# Designing a minibinder for ribosomal protein uS9

The target was uS9, a protein of the small ribosomal subunit. The binding site centered on its N-terminal β-strands and a neighboring helix, where hydrophobic side chains lay among lysines and arginines.

Target sequence: MSDYIIKVGKRKTAIARAIIRKGSGKFLINGYPIELYPIEILREKMLEPIRILGDRSKEIDIDVNVHGGGNTGQADATRTAMAKAIIEYFKDSDLEAEIRAYDRSMLVNDVRRKMPKKPMGYGARAKRQKSYR

Starting binder sequence: SHMMEVMLEALEEALEDYQENNPDLVDQFLEDMREAAEAGDLERVLEVLEEFIDNAEGLLEPYIQTIREIVRIYVEAQQ

Predicted structure:
Amino acid sequence: MSDYIIKVGKRKTAIARAIIRKGSGKFLINGYPIELYPIEILREKMLEPIRILGDRSKEIDIDVNVHGGGNTGQADATRTAMAKAIIEYFKDSDLEAEIRAYDRSMLVNDVRRKMPKKPMGYGARAKRQKSYR
Amino acid sequence: SHMMEVMLEALEEALEDYQENNPDLVDQFLEDMREAAEAGDLERVLEVLEEFIDNAEGLLEPYIQTIREIVRIYVEAQQ
């Protein structure tokens, strides 16, 4: 059984899930190497957690799938998912502190918009659905 | 048990903004997933997921693909 960790990053409507496992320094976004991402400033933003990690980045692979939002939101979501993944994988408080010192927003999901409350769902409000509560 | 917790934590992270406004729905979903996974009942794991998506009636649209991926990763790791 392969050990892996999954972490999630979100920005506006963009959502990224990062799978991190022992590897050889392969970092993918939607199946493509992140270093091949066409927009330079977004590529460098997504690679920030790896650059902070340094040589240990060669010990892991990270596979990111990202959906929704625009290019900037996807890059932000990806960066957050990757940062959370390496922190959880290495469980290194000095690494976490270094990431926070660089940019605290890297570790915070920012959706900007609340998901709607489901009317008449599992909650206690709907008489026709009282058997759910 | 470790891979179940990986899945459940990822699902909760994916659903945190929906959970904020629909805590009963998300908490019940996560509990049902835990029970199915603890029982080793992978068919039930997939049923719980799809029932949750159906009950959300499109409100999860931004995240549906991601939560399906998270659960599929778990199911494939168990097979």
């Amino acid at each position: 059984m392969s050990d892996y960790i999954i972490k999630v990053g979100k920005r506006k409507t963009a959502i990224a899930r990062a799978i991190i496992r022992k590897g050889s320094g392969k970092f993918l976004i939607n199946g493509y190497p992140i270093e091949l991402y066409p927009i330079e400033i977004l590529r460098e933003k997504m690679l920030e957690p790896i650059r902070i990690l340094g040589d240990r980045s060669k010990e892991i692979d990270i596979d990111v799938n990202v959906h929704g939002g625009g290019n900037t939101g996807q890059a932000d979501a990806t960066r957050t998912a990757m940062a959370k993944a390496i922190i959880e994988y290495f469980k290194d408080s000095d690494l976490e502190a270094e990431i926070r010192a660089y940019d605290r927003s890297m570790l915070v999901n920012d959706v900007r918009r609340k998901m709607p409350k489901k009317p008449m769902g599992y909650g206690a409000r709907a008489k026709r659905q009282k058997s759910y509560r | 048990s470790h891979m179940m917790e990986v899945m459940l934590e990822a699902l909760e992270e994916a659903l945190e903004d929906y959970q904020e406004n629909n805590p009963d729905l998300v908490d019940q979903f996560l509990e049902d997933m835990r029970e199915a996974a603890e029982a080793g009942d992978l068919e039930r794991v997939l049923e719980v997921l799809e029932e949750f998506i159906d009950n959300a009636e499109g409100l999860l649209e931004p995240y549906i693909q991601t939560i399906r991926e998270i659960v599929r990763i778990y199911v494939e790791a168990q097979q």

The 79-residue binder laid helices 1 and 4 against the strands, while several of its residues reached the target's C-terminal tail. Each candidate was compared with the parent sequence, the best design up to that point. All structures and effects described here are computational predictions, untested by experiment.

## Candidate 1: Q65→M and E69→S

In helix 4, Q65 and E69 both rested against target H67, and E69 also hydrogen-bonded to it and formed a salt bridge with target R17. Predicted binding was reduced. M65 still touched target H67, but S69 kept only a hydrogen bond to target R17. The lost charge pair was a likely cause, although neither mutation was tried alone.

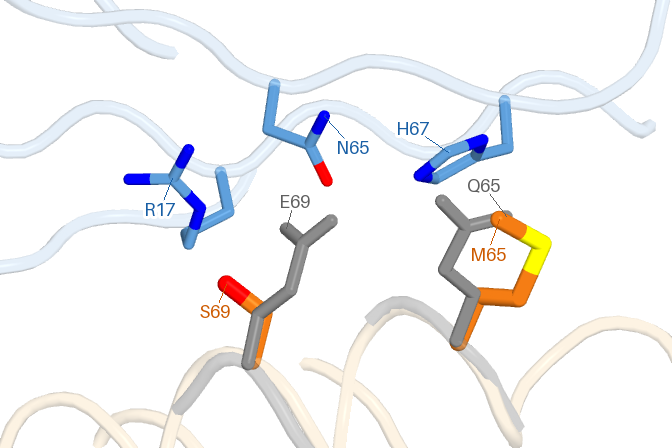
Q65→M and E69→S beside target R17, N65 and H67, with old side chains gray, new ones orange and target residues blue. Here and below, any dashes link polar atoms that lie close in one sampled model; the text follows the consensus of the predictions, so the two can differ.

## Candidate 2: E13→H and E16→Y

E13, in helix 1, formed salt bridges with target K7 and K84, touched target V8, and made hydrogen bonds involving backbone atoms with target V8 and K10. E16 only grazed target K10 and N109. The candidate scored far below the parent sequence and could not be placed reliably on the target. Histidine, usually neutral, probably could not replace a carboxylate between two lysines, though Y16 may have contributed.

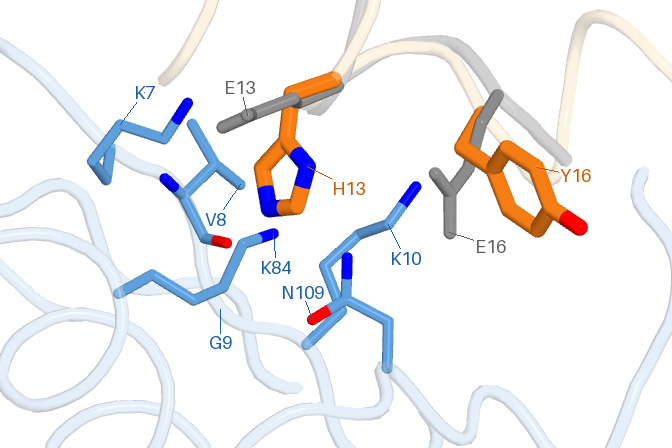
E13→H and E16→Y near target K7, V8, K10, K84 and N109.

## Candidate 3: E13→V

This time the glutamate bridging target K7 and K84 was mutated alone. Computed binding went down sharply, and no dependable binding mode emerged. Valine's side chain offers neither charge nor hydrogen bonds, which suggests that the polar contacts of E13 anchored helix 1.

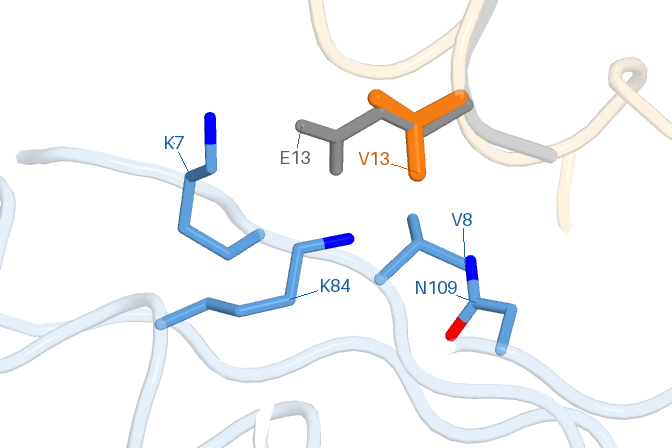
E13→V near target K7, V8, K84 and N109.

## Candidate 4: E13→R and A77→L

Arginine replaced the same lysine-bound glutamate, and leucine replaced A77, which touched target Y4 from helix 4. The pair was computed to be highly unfavorable, leaving the complex poorly defined. A positive charge beside two lysines should be repelled, and all three mutations of E13 had removed its negative charge. The effect of L77 could not be separated.

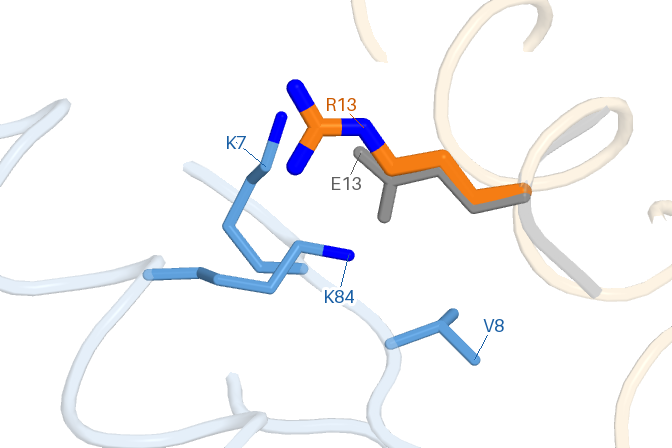
E13→R near target K7, V8 and K84.

## Candidate 5: E9→L

E9, in helix 1, lay close to target E88, which carries the same charge. Leucine was predicted to diminish binding greatly, and the binder's placement became uncertain. Any relief of repulsion was apparently outweighed, perhaps by the cost of putting a hydrophobic group in charged surroundings.

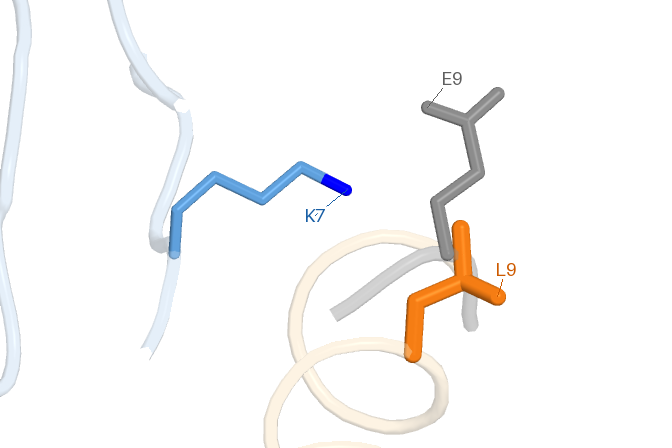
E9→L beside target K7.

## Candidate 6: Y18→T

Y18, toward the end of helix 1, leaned on target M115. With threonine, predicted binding was much reduced, and no trustworthy arrangement was found. A small β-branched residue fills less space and suits a helix poorly, so either the interface or the binder's own fold may have suffered.

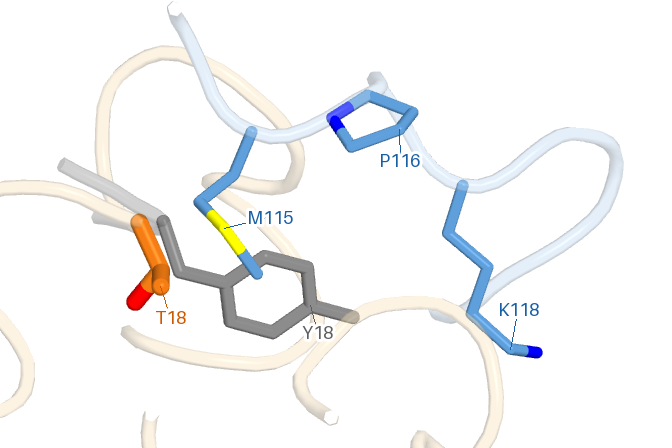
Y18→T near target M115, P116 and K118.

## Candidate 7: L25→Y and Y63→A

L25, in helix 2, contacted target K118 and Y122, while Y63, in helix 4, lay against target K10, I15 and M115. Computed binding went down. Y25 made no lasting contact, and A63 only brushed target I15. Lost packing at either position could explain the decline.

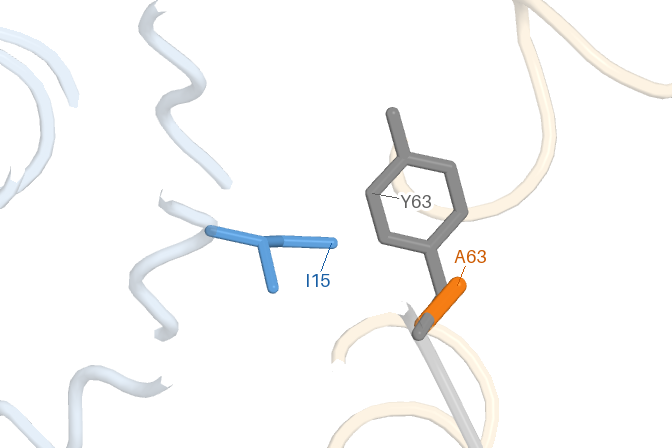
Y63→A beside target I15.

## Candidate 8: E9→W

Tryptophan replaced the glutamate near target E88. This candidate scored far below the parent sequence, with no well-defined complex. Together with the leucine result, this suggested that position 9 was poorly suited to hydrophobic side chains.

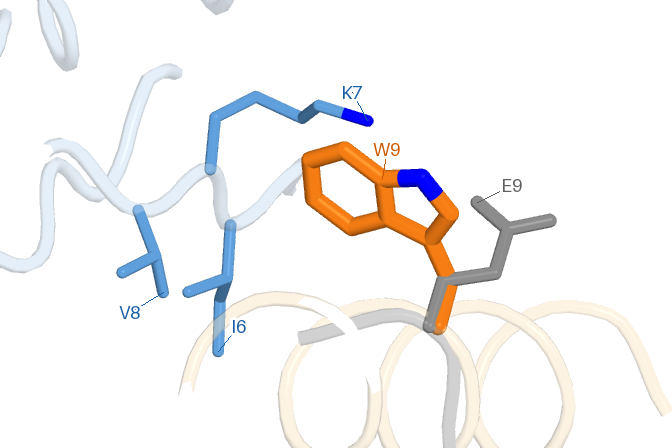
E9→W near target I6, K7 and V8.

## Candidate 9: M3→F

M3, at the start of helix 1, touched target Y4. Phenylalanine was predicted to boost binding. F3 contacted both D3 and Y4 of the target, and binder H2 gained a hydrogen bond to the backbone of target Y4. The rigid ring probably seated this end of the helix better than flexible methionine had. M3→F was carried forward into the parent sequence.

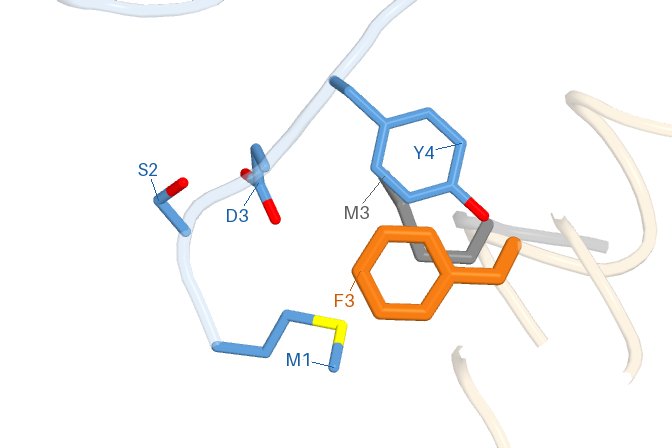
M3→F near target M1, S2, D3 and Y4.

## Candidate 10: E9→N

In the new parent sequence, E9 formed a salt bridge with target K7 while remaining near target E88. Predicted binding was essentially unchanged by asparagine, and E9 was retained. N9 hydrogen-bonded to target K7, so weaker attraction may have been balanced by the removal of repulsion. Polarity seemed to matter more than charge here, although leucine and tryptophan had been tried in the earlier parent sequence.

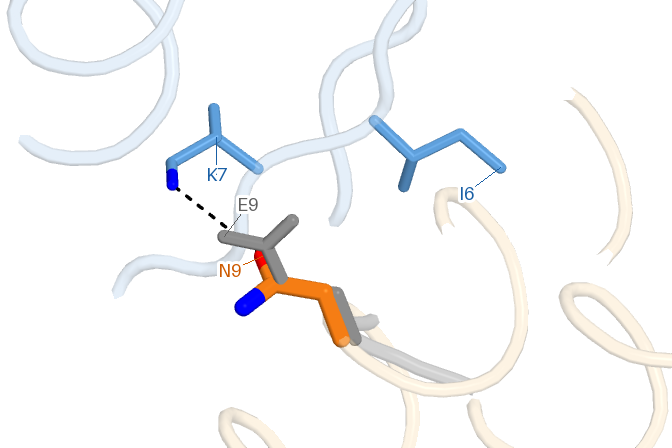
E9→N beside target I6 and K7.

## Candidate 11: F52→M and N55→W

In helix 3, F52 had no persistent target contact, and the backbone of N55 hydrogen-bonded to target K118. The mutations were computed to be strongly unfavorable, and the binder had no clear position. Methionine may have disturbed the binder's internal packing, or tryptophan may have crowded the target's tail.

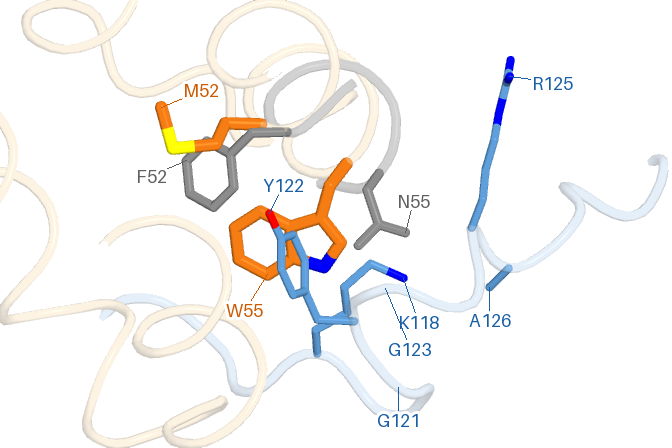
F52→M and N55→W with target K118, Y122 and R125.

## Candidate 12: D17→P

D17, in helix 1, formed a salt bridge with target K10 and touched target V111 and M115. Computed binding went down steeply, with no reliable geometry to inspect. Proline removes the charge and lacks the backbone NH needed within a helix, and both losses probably mattered.

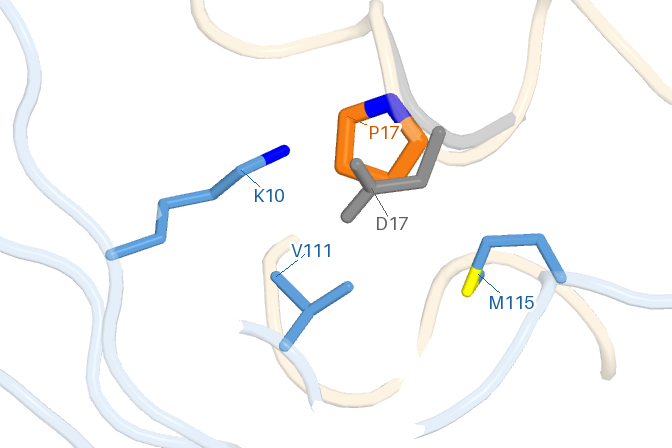
D17→P near target K10, V111 and M115.

## Candidate 13: N21→I

N21, at the end of helix 1, hydrogen-bonded to the backbone of target M115 and also engaged target K117. Isoleucine scored below asparagine. The binder shifted, I21 found no stable partner, and binder Y18 and N22 lost contacts with the tail. The amide may have helped hold that stretch of target backbone in place.

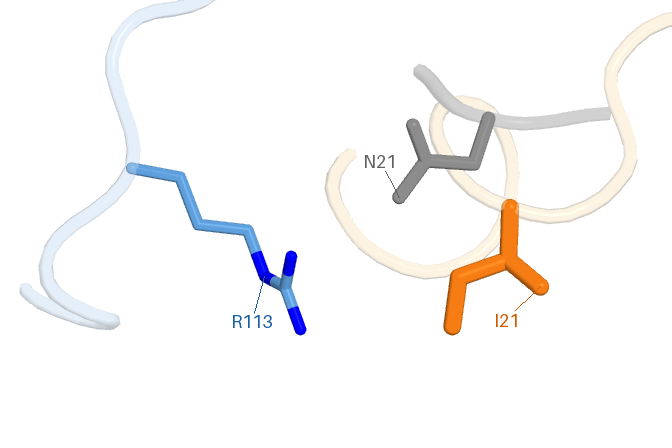
N21→I with target R113.

## Candidate 14: E57→P and R72→Q

E57, in the loop after helix 3, lightly touched target K118, while R72, in helix 4, had no regular target partner. Predicted binding was greatly reduced, and the complex could not be modeled with confidence. Such sparse contacts did not explain the result, though proline may have distorted the loop.

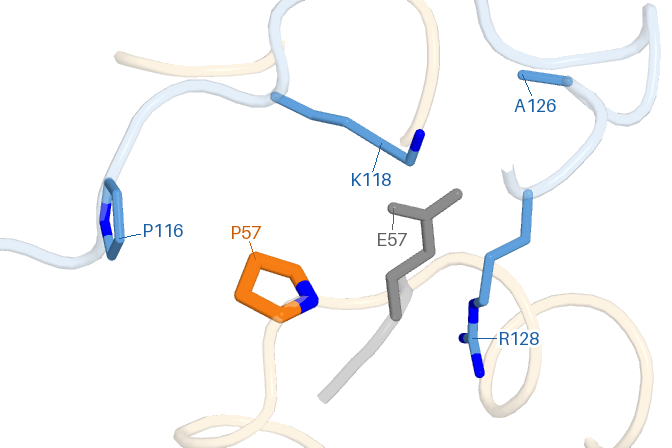
E57→P near target P116, K118, A126 and R128.

## Candidate 15: A14→Y and L25→W

A14, in helix 1, sat against target V8, its backbone hydrogen-bonded to target K10. L25 touched target K118 and Y122. The pair was predicted to diminish binding severely, and no convincing placement remained. Tyrosine may have been too large for the space beside the strand, but W25 could also have been responsible.

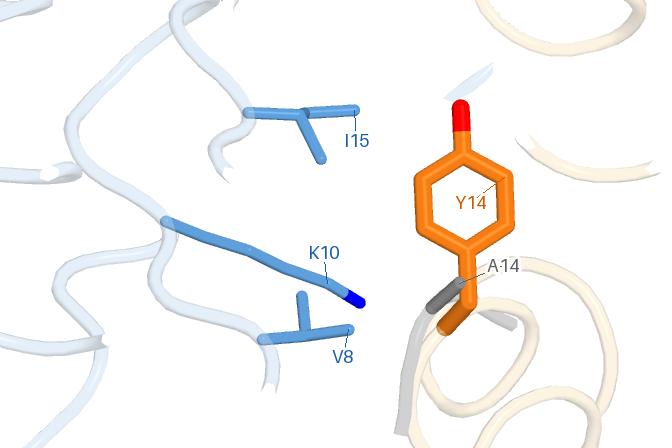
A14→Y near target V8, K10 and I15.

## Candidate 16: L46→R and L60→K

L46, in helix 3, made no consistent target contact, and L60, in the loop before helix 4, only skimmed target M115. Predicted binding was improved, and both mutations were kept.

Neither new side chain held on to the target, but the binder shifted. E16 gained a salt bridge with target K10, and P62 settled against target H67 and G68. Meanwhile, A14 lost its hydrogen bond to target K10, and Y18 and N21 lost their contacts with target M115. The benefit was presumably indirect and could not be assigned to either mutation.

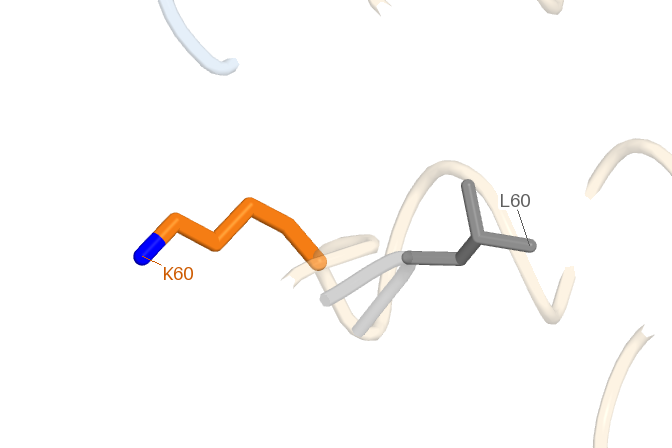
L60→K, with no target residue close enough to be drawn.

## The final design

Candidate 16 was the best overall. Carrying M3→F, L46→R and L60→K, it scored far above the starting design, and its interface was predicted with confidence.

Final binder sequence: SHFMEVMLEALEEALEDYQENNPDLVDQFLEDMREAAEAGDLERVREVLEEFIDNAEGLKEPYIQTIREIVRIYVEAQQ

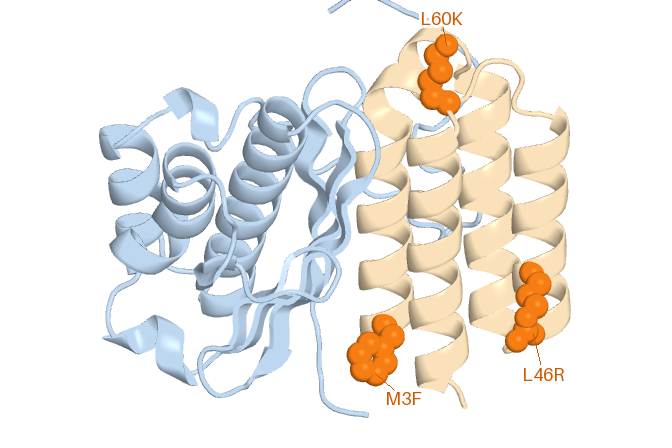
The final complex, with the target pale blue, the binder pale orange and the mutated side chains as orange spheres.

## What this target wants from a binder

The predictions favored acidic side chains facing the target's basic ones. The clearest case was E13, between target K7 and K84. In the final model, E16 and D17 also paired with target K10, and E69 with target R17.

Nonpolar packing accompanied these charges. An aromatic ring was favored at binder position 3, against target D3 and Y4. Binder V6, A10, A14, I73 and A77 covered the patch formed by target Y4, I6, V8 and I19, while binder Y63 and T66 covered target I15. Evidence for keeping position 14 small, 63 aromatic and 69 acidic came only from paired mutations. The same was true of the basic residues favored at positions 46 and 60, outside the final interface.

The predictions argued against removing the charge at binder position 13, placing hydrophobic residues at 9, or putting proline at 17. They also favored Y18 over threonine and N21 over isoleucine, although the final design no longer used those residues to contact the tail.